# Tuning an antibody against a HicB family protein

The target is a bacterial HicB family protein.

Target sequence: MNNVIEIDGHKAVVSLDPDIGLLRGEFLGLNGGADFYGESIDALRKEGATSLAVFLDMCAEKGIAPYREFSGKFNLRLDPKLHEAAVIAARAEDKSLNEWITDVIAEAAER

Starting antibody Fv, with heavy chain (HC) and light chain (LC) each numbered sequentially: VH: QVQLQESGPGLVKPSQTLSLTCSFSGFSLSTSGMRVGWIRQPSGKGLEWLAYILWGDTKVYNPSLKSRLTISKDTSKNQVSLKITSVTAADTAVYFCARVEMNIFAYWGQGTLVTVSS VL: DIQMTQSTSSLSASVGDRVTITCRASQRIDKRLAWYQQKPGKAVKLLIYYASNLQSGVPSRFSGSGSGTDYTLTISSLQQEDFATYFCQQYKSLPPTFGQGTKLEIK

None of these antibodies has been made or tested, so every structure and binding effect described here is a prediction.

## Candidate 1: HC M102H + LC L94Y

HC Met102, in CDR-H3, rests on a hydrophobic patch of target helix formed by Val54, Phe55 and Met58. LC Leu94, in CDR-L3, lies against target Ile20 and Tyr37.

The candidate is predicted to bind far more weakly than the starting design, which remains the current lead. No reliable pose emerges. Adding polarity at one hydrophobic contact and bulk at another could each be costly.

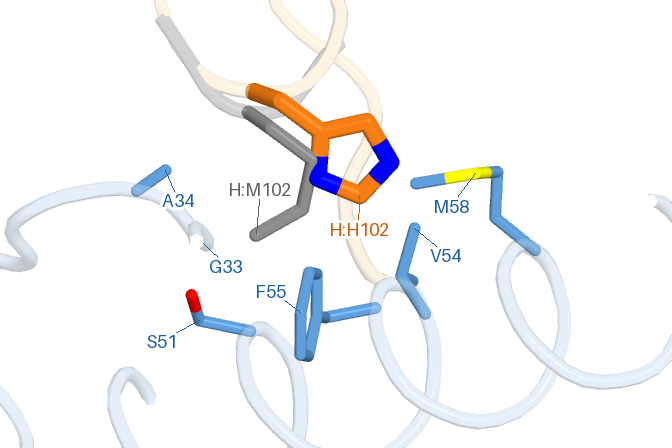
HC M102H, with the old side chain in gray, the new one in orange, and target residues including Val54, Phe55 and Met58 in blue. Throughout, dashed lines are the polar contacts of just the one model drawn; a bond that most other predictions lack is treated as absent in the text.

## Candidate 2: HC R35I + HC M102A

HC Arg35, in CDR-H1, only grazes target Asp35 and Phe36, while HC Met102 covers the helical patch.

The modelled interaction gets much weaker, and both mutations are dropped. The complex is too uncertain to read contacts from. Alanine is probably too short to cover the patch, though losing the arginine may also matter.

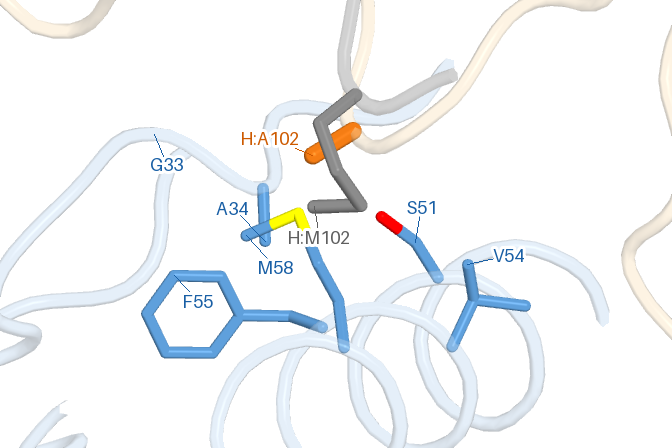
HC M102A beside target Val54, Phe55 and Met58.

## Candidate 3: HC W55S + LC R32K

HC Trp55, in CDR-H2, leans on target Thr50. LC Arg32, in CDR-L1, forms a salt bridge with target Glu26 and a hydrogen bond to the backbone of target Gly32.

Predicted binding is about the same, so the current lead stays. HC Ser55 has no consistent partner, but HC Leu54 now meets target Glu47, and LC Lys32 pairs with target Glu26 and Asp35. Lysine appears to supply the charge this acidic spot suits, and the tryptophan may be dispensable, although opposing effects could be cancelling.

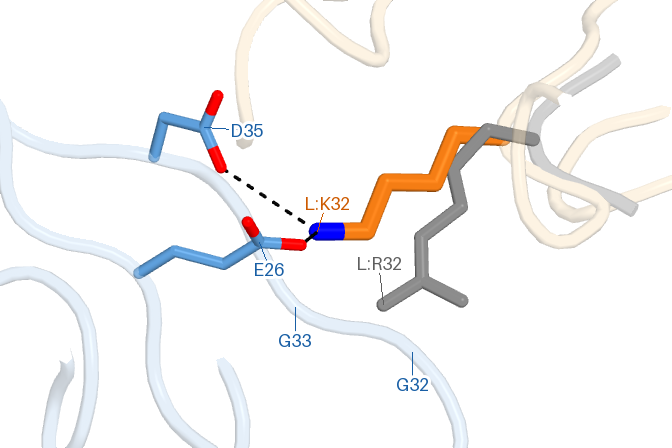
LC R32K with target Glu26, Gly32, Gly33 and Asp35.

## Candidate 4: HC T58A + LC Y50T

HC Thr58, in CDR-H2, contacts target Leu22. LC Tyr50, in CDR-L2, lies over the target loop at Asn31 and Gly32.

This is a poorer predicted binder, with no dependable pose, and it is set aside. Glycine leaves backbone exposed for a flat ring to cover, which threonine would do less well. Trimming HC Thr58 may cost packing too.

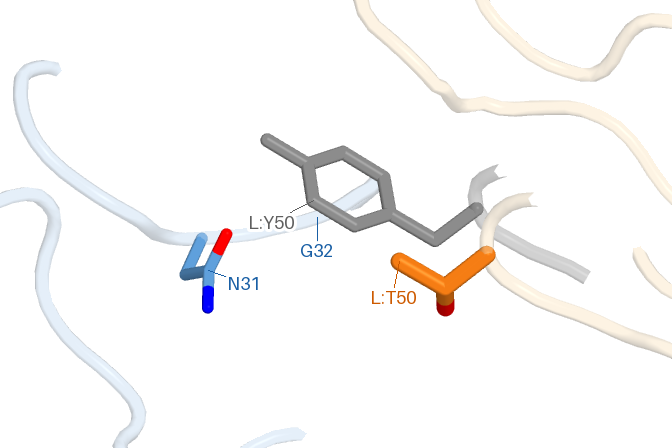
LC Y50T next to target Asn31 and Gly32.

## Candidate 5: HC R35Y + LC Y50A

A ring replaces HC Arg35, which brushes target Asp35 and Phe36, and LC Tyr50 gives up the ring that covers target Asn31 and Gly32.

Together the mutations are predicted to diminish binding, and neither is kept. The pose is unresolved, but a second setback involving LC Tyr50 suggests that its ring is useful.

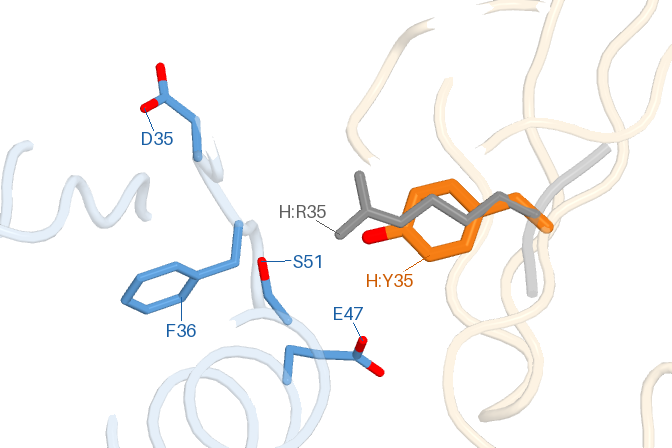
HC R35Y among target Asp35, Phe36, Glu47 and Ser51.

## Candidate 6: HC R35I + LC N53K

Both original residues make only glancing contact: HC Arg35 with target Asp35 and Phe36, and LC Asn53, in CDR-L2, with target Ile64.

The result is a far poorer predicted binder, and the current lead holds. With no trustworthy pose, contacts cannot explain so large a drop. One possibility is that the new lysine is repelled by nearby target Lys62.

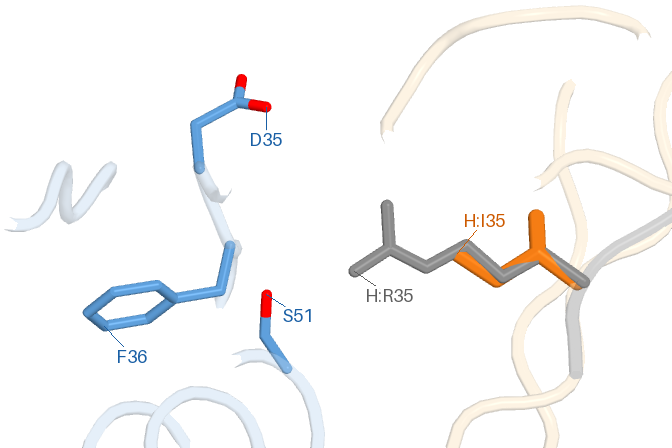
HC R35I, overlaid on the earlier design's pose, near target Asp35, Phe36 and Ser51.

## Candidate 7: HC W55S + HC M102H

Two earlier mutations meet. HC Trp55 sits against target Thr50, and HC Met102 against target Val54, Phe55 and Met58.

The candidate is predicted to bind more tightly and becomes the current lead. HC Ser55 makes no lasting contact, while HC His102 settles against target Ser51 and Val54. HC Thr58 reaches target Glu39, and LC Arg32 gains packing with target Gly32 and a hydrogen bond to the backbone of target Gly33.

Removing the bulky tryptophan may let histidine find a more polar part of the helix. Neither mutation brought a gain with its previous partner, so context seems to matter.

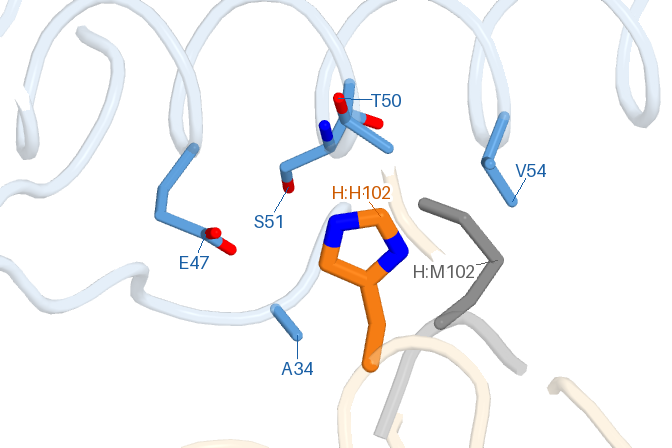
HC M102H, with the previous binder overlaid on the new pose, near target Thr50, Ser51 and Val54.

## Candidate 8: HC H102M + LC S93H

HC His102 touches target Ser51 and Val54, and LC Ser93, in CDR-L3, hydrogen bonds to target Asp35.

The modelled interaction is essentially unchanged in strength, and the pair is not adopted. The pose shifts: HC Met102 contacts target Phe55 and Met58, LC His93 meets target Arg24, and HC Ser32 hydrogen bonds to target Thr50. However, LC Arg32 loses its glycine contacts and approaches target Arg24, while LC Asp30 nears target Glu26. These like-charge encounters may offset the new packing.

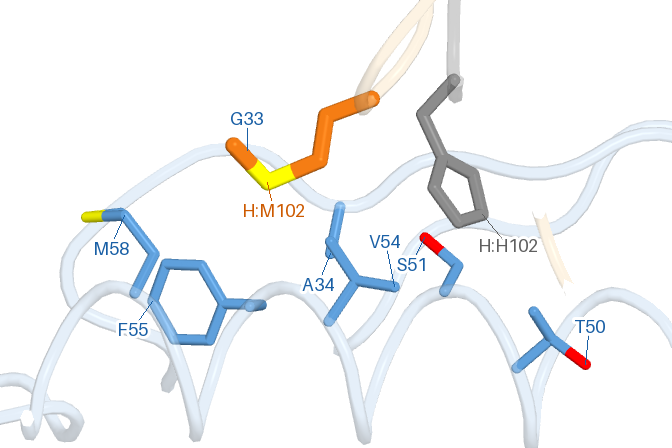
HC H102M alongside target Ser51, Val54, Phe55 and Met58.

## Candidate 9: HC H102M + LC N53S

Methionine again replaces HC His102 at target Ser51 and Val54. Serine replaces LC Asn53, which in the current lead rests against target Lys62.

This pair is predicted to bind more weakly and is discarded. HC Met102 reaches target Gly33, Val54 and Phe55, but LC Ser53 only skims target Ile64. LC Tyr50 gains a hydrogen bond to target Asn31 while losing target Phe55, Met58 and Ile64. That lost hydrophobic contact may outweigh the gains.

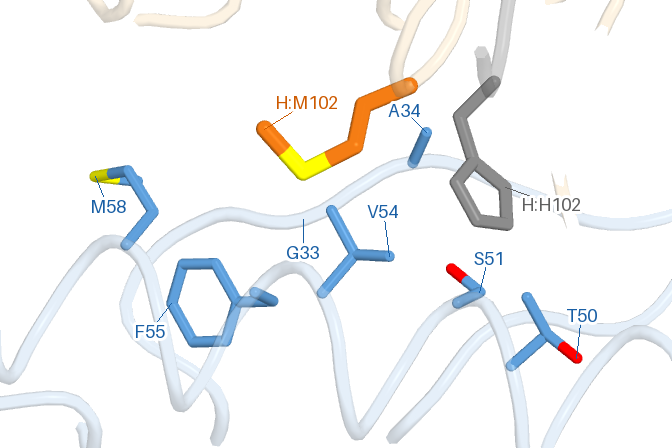
HC H102M with target Gly33, Val54 and Phe55.

## Candidate 10: HC R35Q + LC Y91F

In the current lead, HC Arg35 forms a salt bridge with target Glu47. LC Tyr91, in CDR-L3, lightly touches target Ala34.

The mutations are predicted to diminish binding sharply and are not carried forward. No clear pose is found. The pair removes a charge and a hydroxyl, and their effects cannot be separated here.

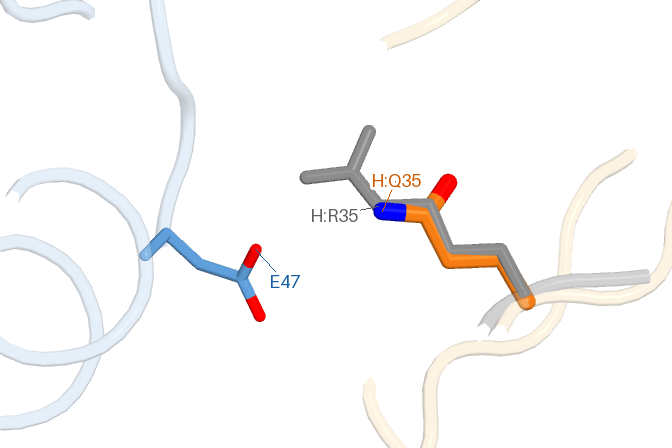
HC R35Q beside target Glu47.

## Candidate 11: LC N53S + LC S93N

LC Asn53 lies against target Lys62, and LC Ser93 hydrogen bonds to target Asp35.

The modelled interaction gets weaker, leaving the current lead in place. LC Asn93 bonds to target Arg24 instead, and LC Ser53 just reaches target Ile64. As in candidate 9, LC Tyr50 loses target Phe55, Met58 and Ile64. Both candidates carry LC N53S, which suggests that the asparagine helps position the neighboring ring.

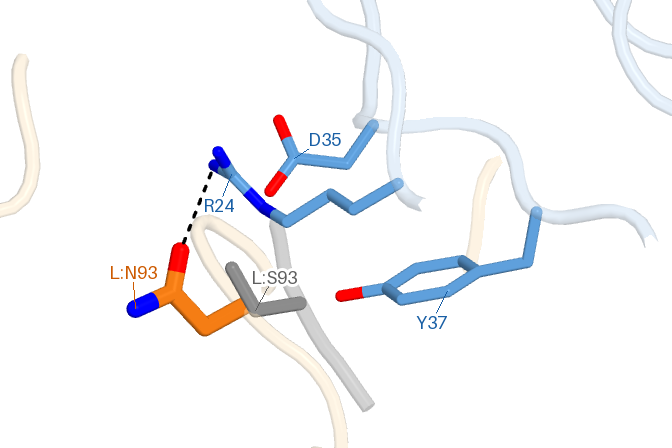
LC S93N with target Arg24, Asp35 and Tyr37.

## Candidate 12: HC S32P + HC R35Q

Both mutations fall in CDR-H1. HC Ser32 has no stable target contact, while HC Arg35 pairs with target Glu47.

This is a better predicted binder, and both mutations join the current lead. HC Pro32 grazes target Thr50 and Val54, and HC Gln35 keeps only faint contact with target Glu47. HC His102 gains a hydrogen bond to target Ser51 and packing with target Phe55, although LC Arg32 loses its glycine contacts and LC Asp30 nears target Glu26.

Proline may stiffen the loop in a way that seats CDR-H3 better. The salt bridge seems expendable here, which casts suspicion on LC Y91F in candidate 10.

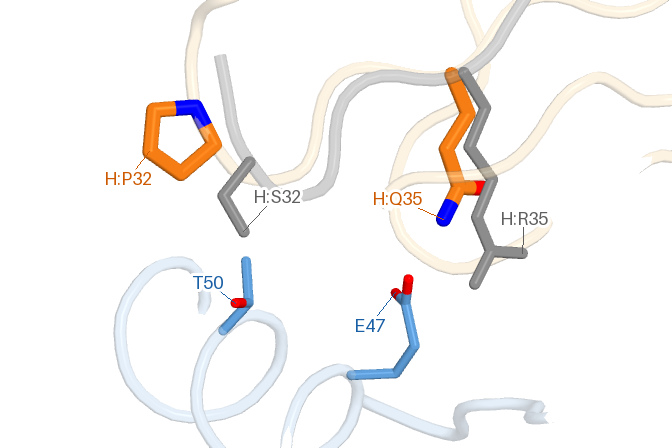
HC S32P + HC R35Q, with the previous binder overlaid on the new pose, near target Glu47 and Thr50.

## Candidate 13: LC S93V + LC L94F

LC Ser93 now only brushes target Arg24 and Tyr37, while LC Leu94 nestles against target Ile20 and Tyr37.

The candidate is predicted to bind much more weakly and is dropped. Its pose is uncertain, as with the tyrosine in candidate 1. The space around LC Leu94 may be too tight for a ring, though neither aromatic mutation is tried alone.

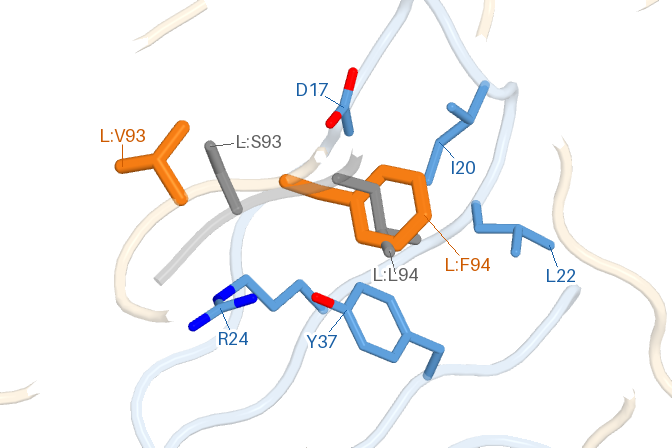
LC S93V + LC L94F near target Ile20, Leu22, Arg24 and Tyr37.

## Candidate 14: HC V60M + LC S56W

HC Val60, in CDR-H2, contacts target Leu22. LC Ser56, in CDR-L2, sits just within reach of target Lys62.

Enlarging both is predicted to diminish binding, so the current lead stands. HC Met60 keeps target Leu22 and adds target Tyr37, but LC Trp56 still hardly engages target Lys62, and HC Thr58 loses a hydrogen bond to target Glu39. The extra bulk apparently buys too little to cover that loss.

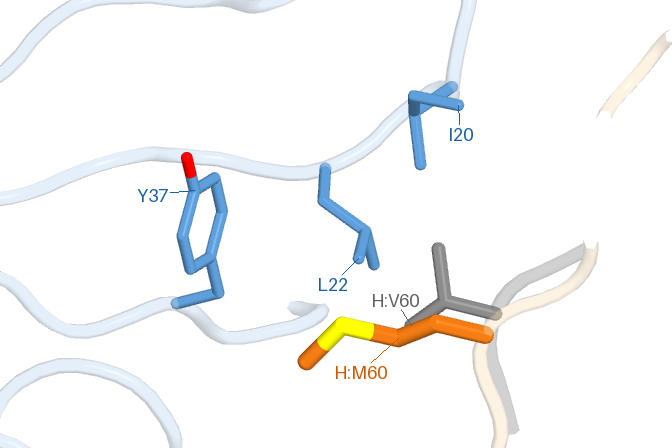
HC V60M with target Ile20, Leu22 and Tyr37.

## Candidate 15: HC L54F + LC Y50F

HC Leu54, in CDR-H2, makes marginal contact with target Tyr37, and LC Tyr50 covers target Gly32 and Gly33.

The modelled interaction gets far weaker, and neither mutation is retained. Without a reliable pose, the cause stays open. HC Phe54 may crowd the interface, or LC Tyr50 may need its hydroxyl as well as its ring.

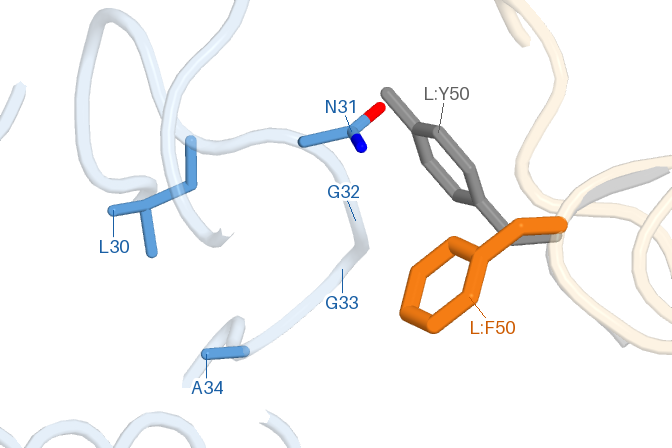
LC Y50F, overlaid on the earlier design's pose, beside target Asn31, Gly32 and Gly33.

## Candidate 16: HC H102M + HC I104A

HC His102 contacts target Ala34, Val54 and Phe55 and hydrogen bonds to the side chain and backbone of target Ser51. HC Ile104, also in CDR-H3, has no regular target partner.

The pair is predicted to boost binding and becomes the current lead. HC Met102 lies against target Phe55 and Met58, while HC Ala104 still makes no consistent contact. LC Tyr50 loses target Gly33, but new packing joins HC Leu54 to target Tyr37, HC Val60 to target Ile20, and HC Glu101 to target Met58.

Restoring methionine brought no gain in candidates 8 and 9. The smaller HC Ala104, or the altered CDR-H1, may now let the heavy chain settle closer.

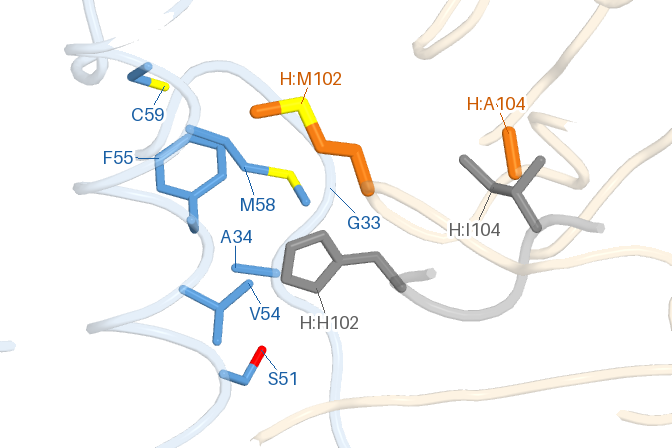
HC H102M + HC I104A near target Val54, Phe55 and Met58.

## Candidate 17: HC M102L + LC R32N

HC Met102 rests on target Phe55 and Met58. LC Arg32 forms salt bridges with target Glu26 and Asp35, despite lying near target Arg24.

This is a far poorer predicted binder, and the current lead is kept. HC Leu102 holds the same hydrophobic partners, but LC Asn32 loses the salt bridges and scarcely reaches target Glu26. HC Leu54, Ser55 and Thr58 also lose their respective contacts with target Tyr37, Glu47 and Leu22. The missing charge is the likelier cause, consistent with lysine being tolerated in candidate 3, though leucine's branched shape may contribute.

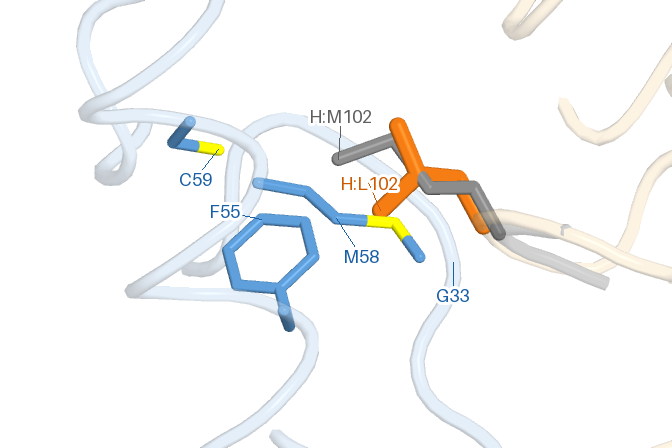
HC M102L with target Gly33, Phe55, Met58 and Cys59.

## The final design

The best design is candidate 16, which is predicted to bind far more tightly than the start. It carries HC S32P + HC R35Q + HC W55S + HC I104A, with HC Met102 restored and the light chain unchanged.

Final sequence: VH: QVQLQESGPGLVKPSQTLSLTCSFSGFSLSTPGMQVGWIRQPSGKGLEWLAYILSGDTKVYNPSLKSRLTISKDTSKNQVSLKITSVTAADTAVYFCARVEMNAFAYWGQGTLVTVSS VL: DIQMTQSTSSLSASVGDRVTITCRASQRIDKRLAWYQQKPGKAVKLLIYYASNLQSGVPSRFSGSGSGTDYTLTISSLQQEDFATYFCQQYKSLPPTFGQGTKLEIK

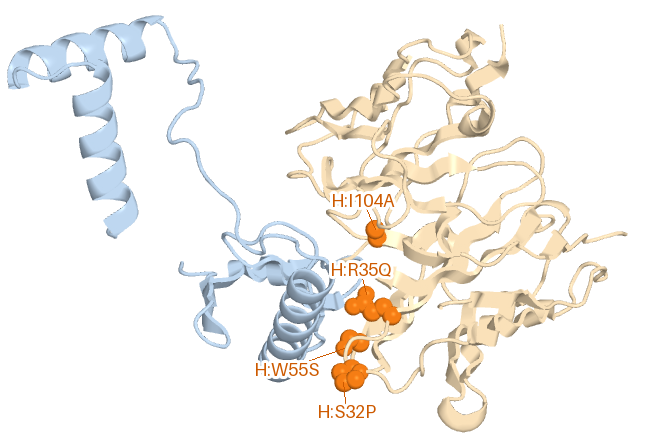
The whole final complex, with the target in pale blue, the binder in pale orange, and side chains that differ from the start as orange spheres.

## What this target wants from a binder

The predictions favor a flexible hydrophobic side chain, HC Met102, against target Phe55 and Met58, though histidine can serve in some settings by engaging target Ser51. On either side, acidic HC Glu101 pairs with target Lys62, and polar HC Asn103 hydrogen bonds to the target backbone at Ala34 and Asp35.

They also favor positive charge facing the target's acidic residues: LC Arg32 bridges target Glu26 and Asp35, and LC Lys92 pairs with target Glu26. LC Tyr50 covers the target loop at Asn31 and Gly32. The target surface formed by Ile20, Leu22 and Tyr37 suits moderately sized side chains, namely HC Leu54, Thr58, Val60 and Pro63, and LC Leu94.

Around these contacts, the preferred heavy chain has Pro32 and the smaller Gln35, Ser55 and Ala104, with the serine hydrogen bonding to target Glu47. Each arrives in a pair, so none earns sole credit.

With the same caution, the predictions argue against removing the charge of LC Arg32, replacing LC Tyr50, Asn53 or Tyr91, or putting aromatic rings in place of LC Leu94 or HC Leu54.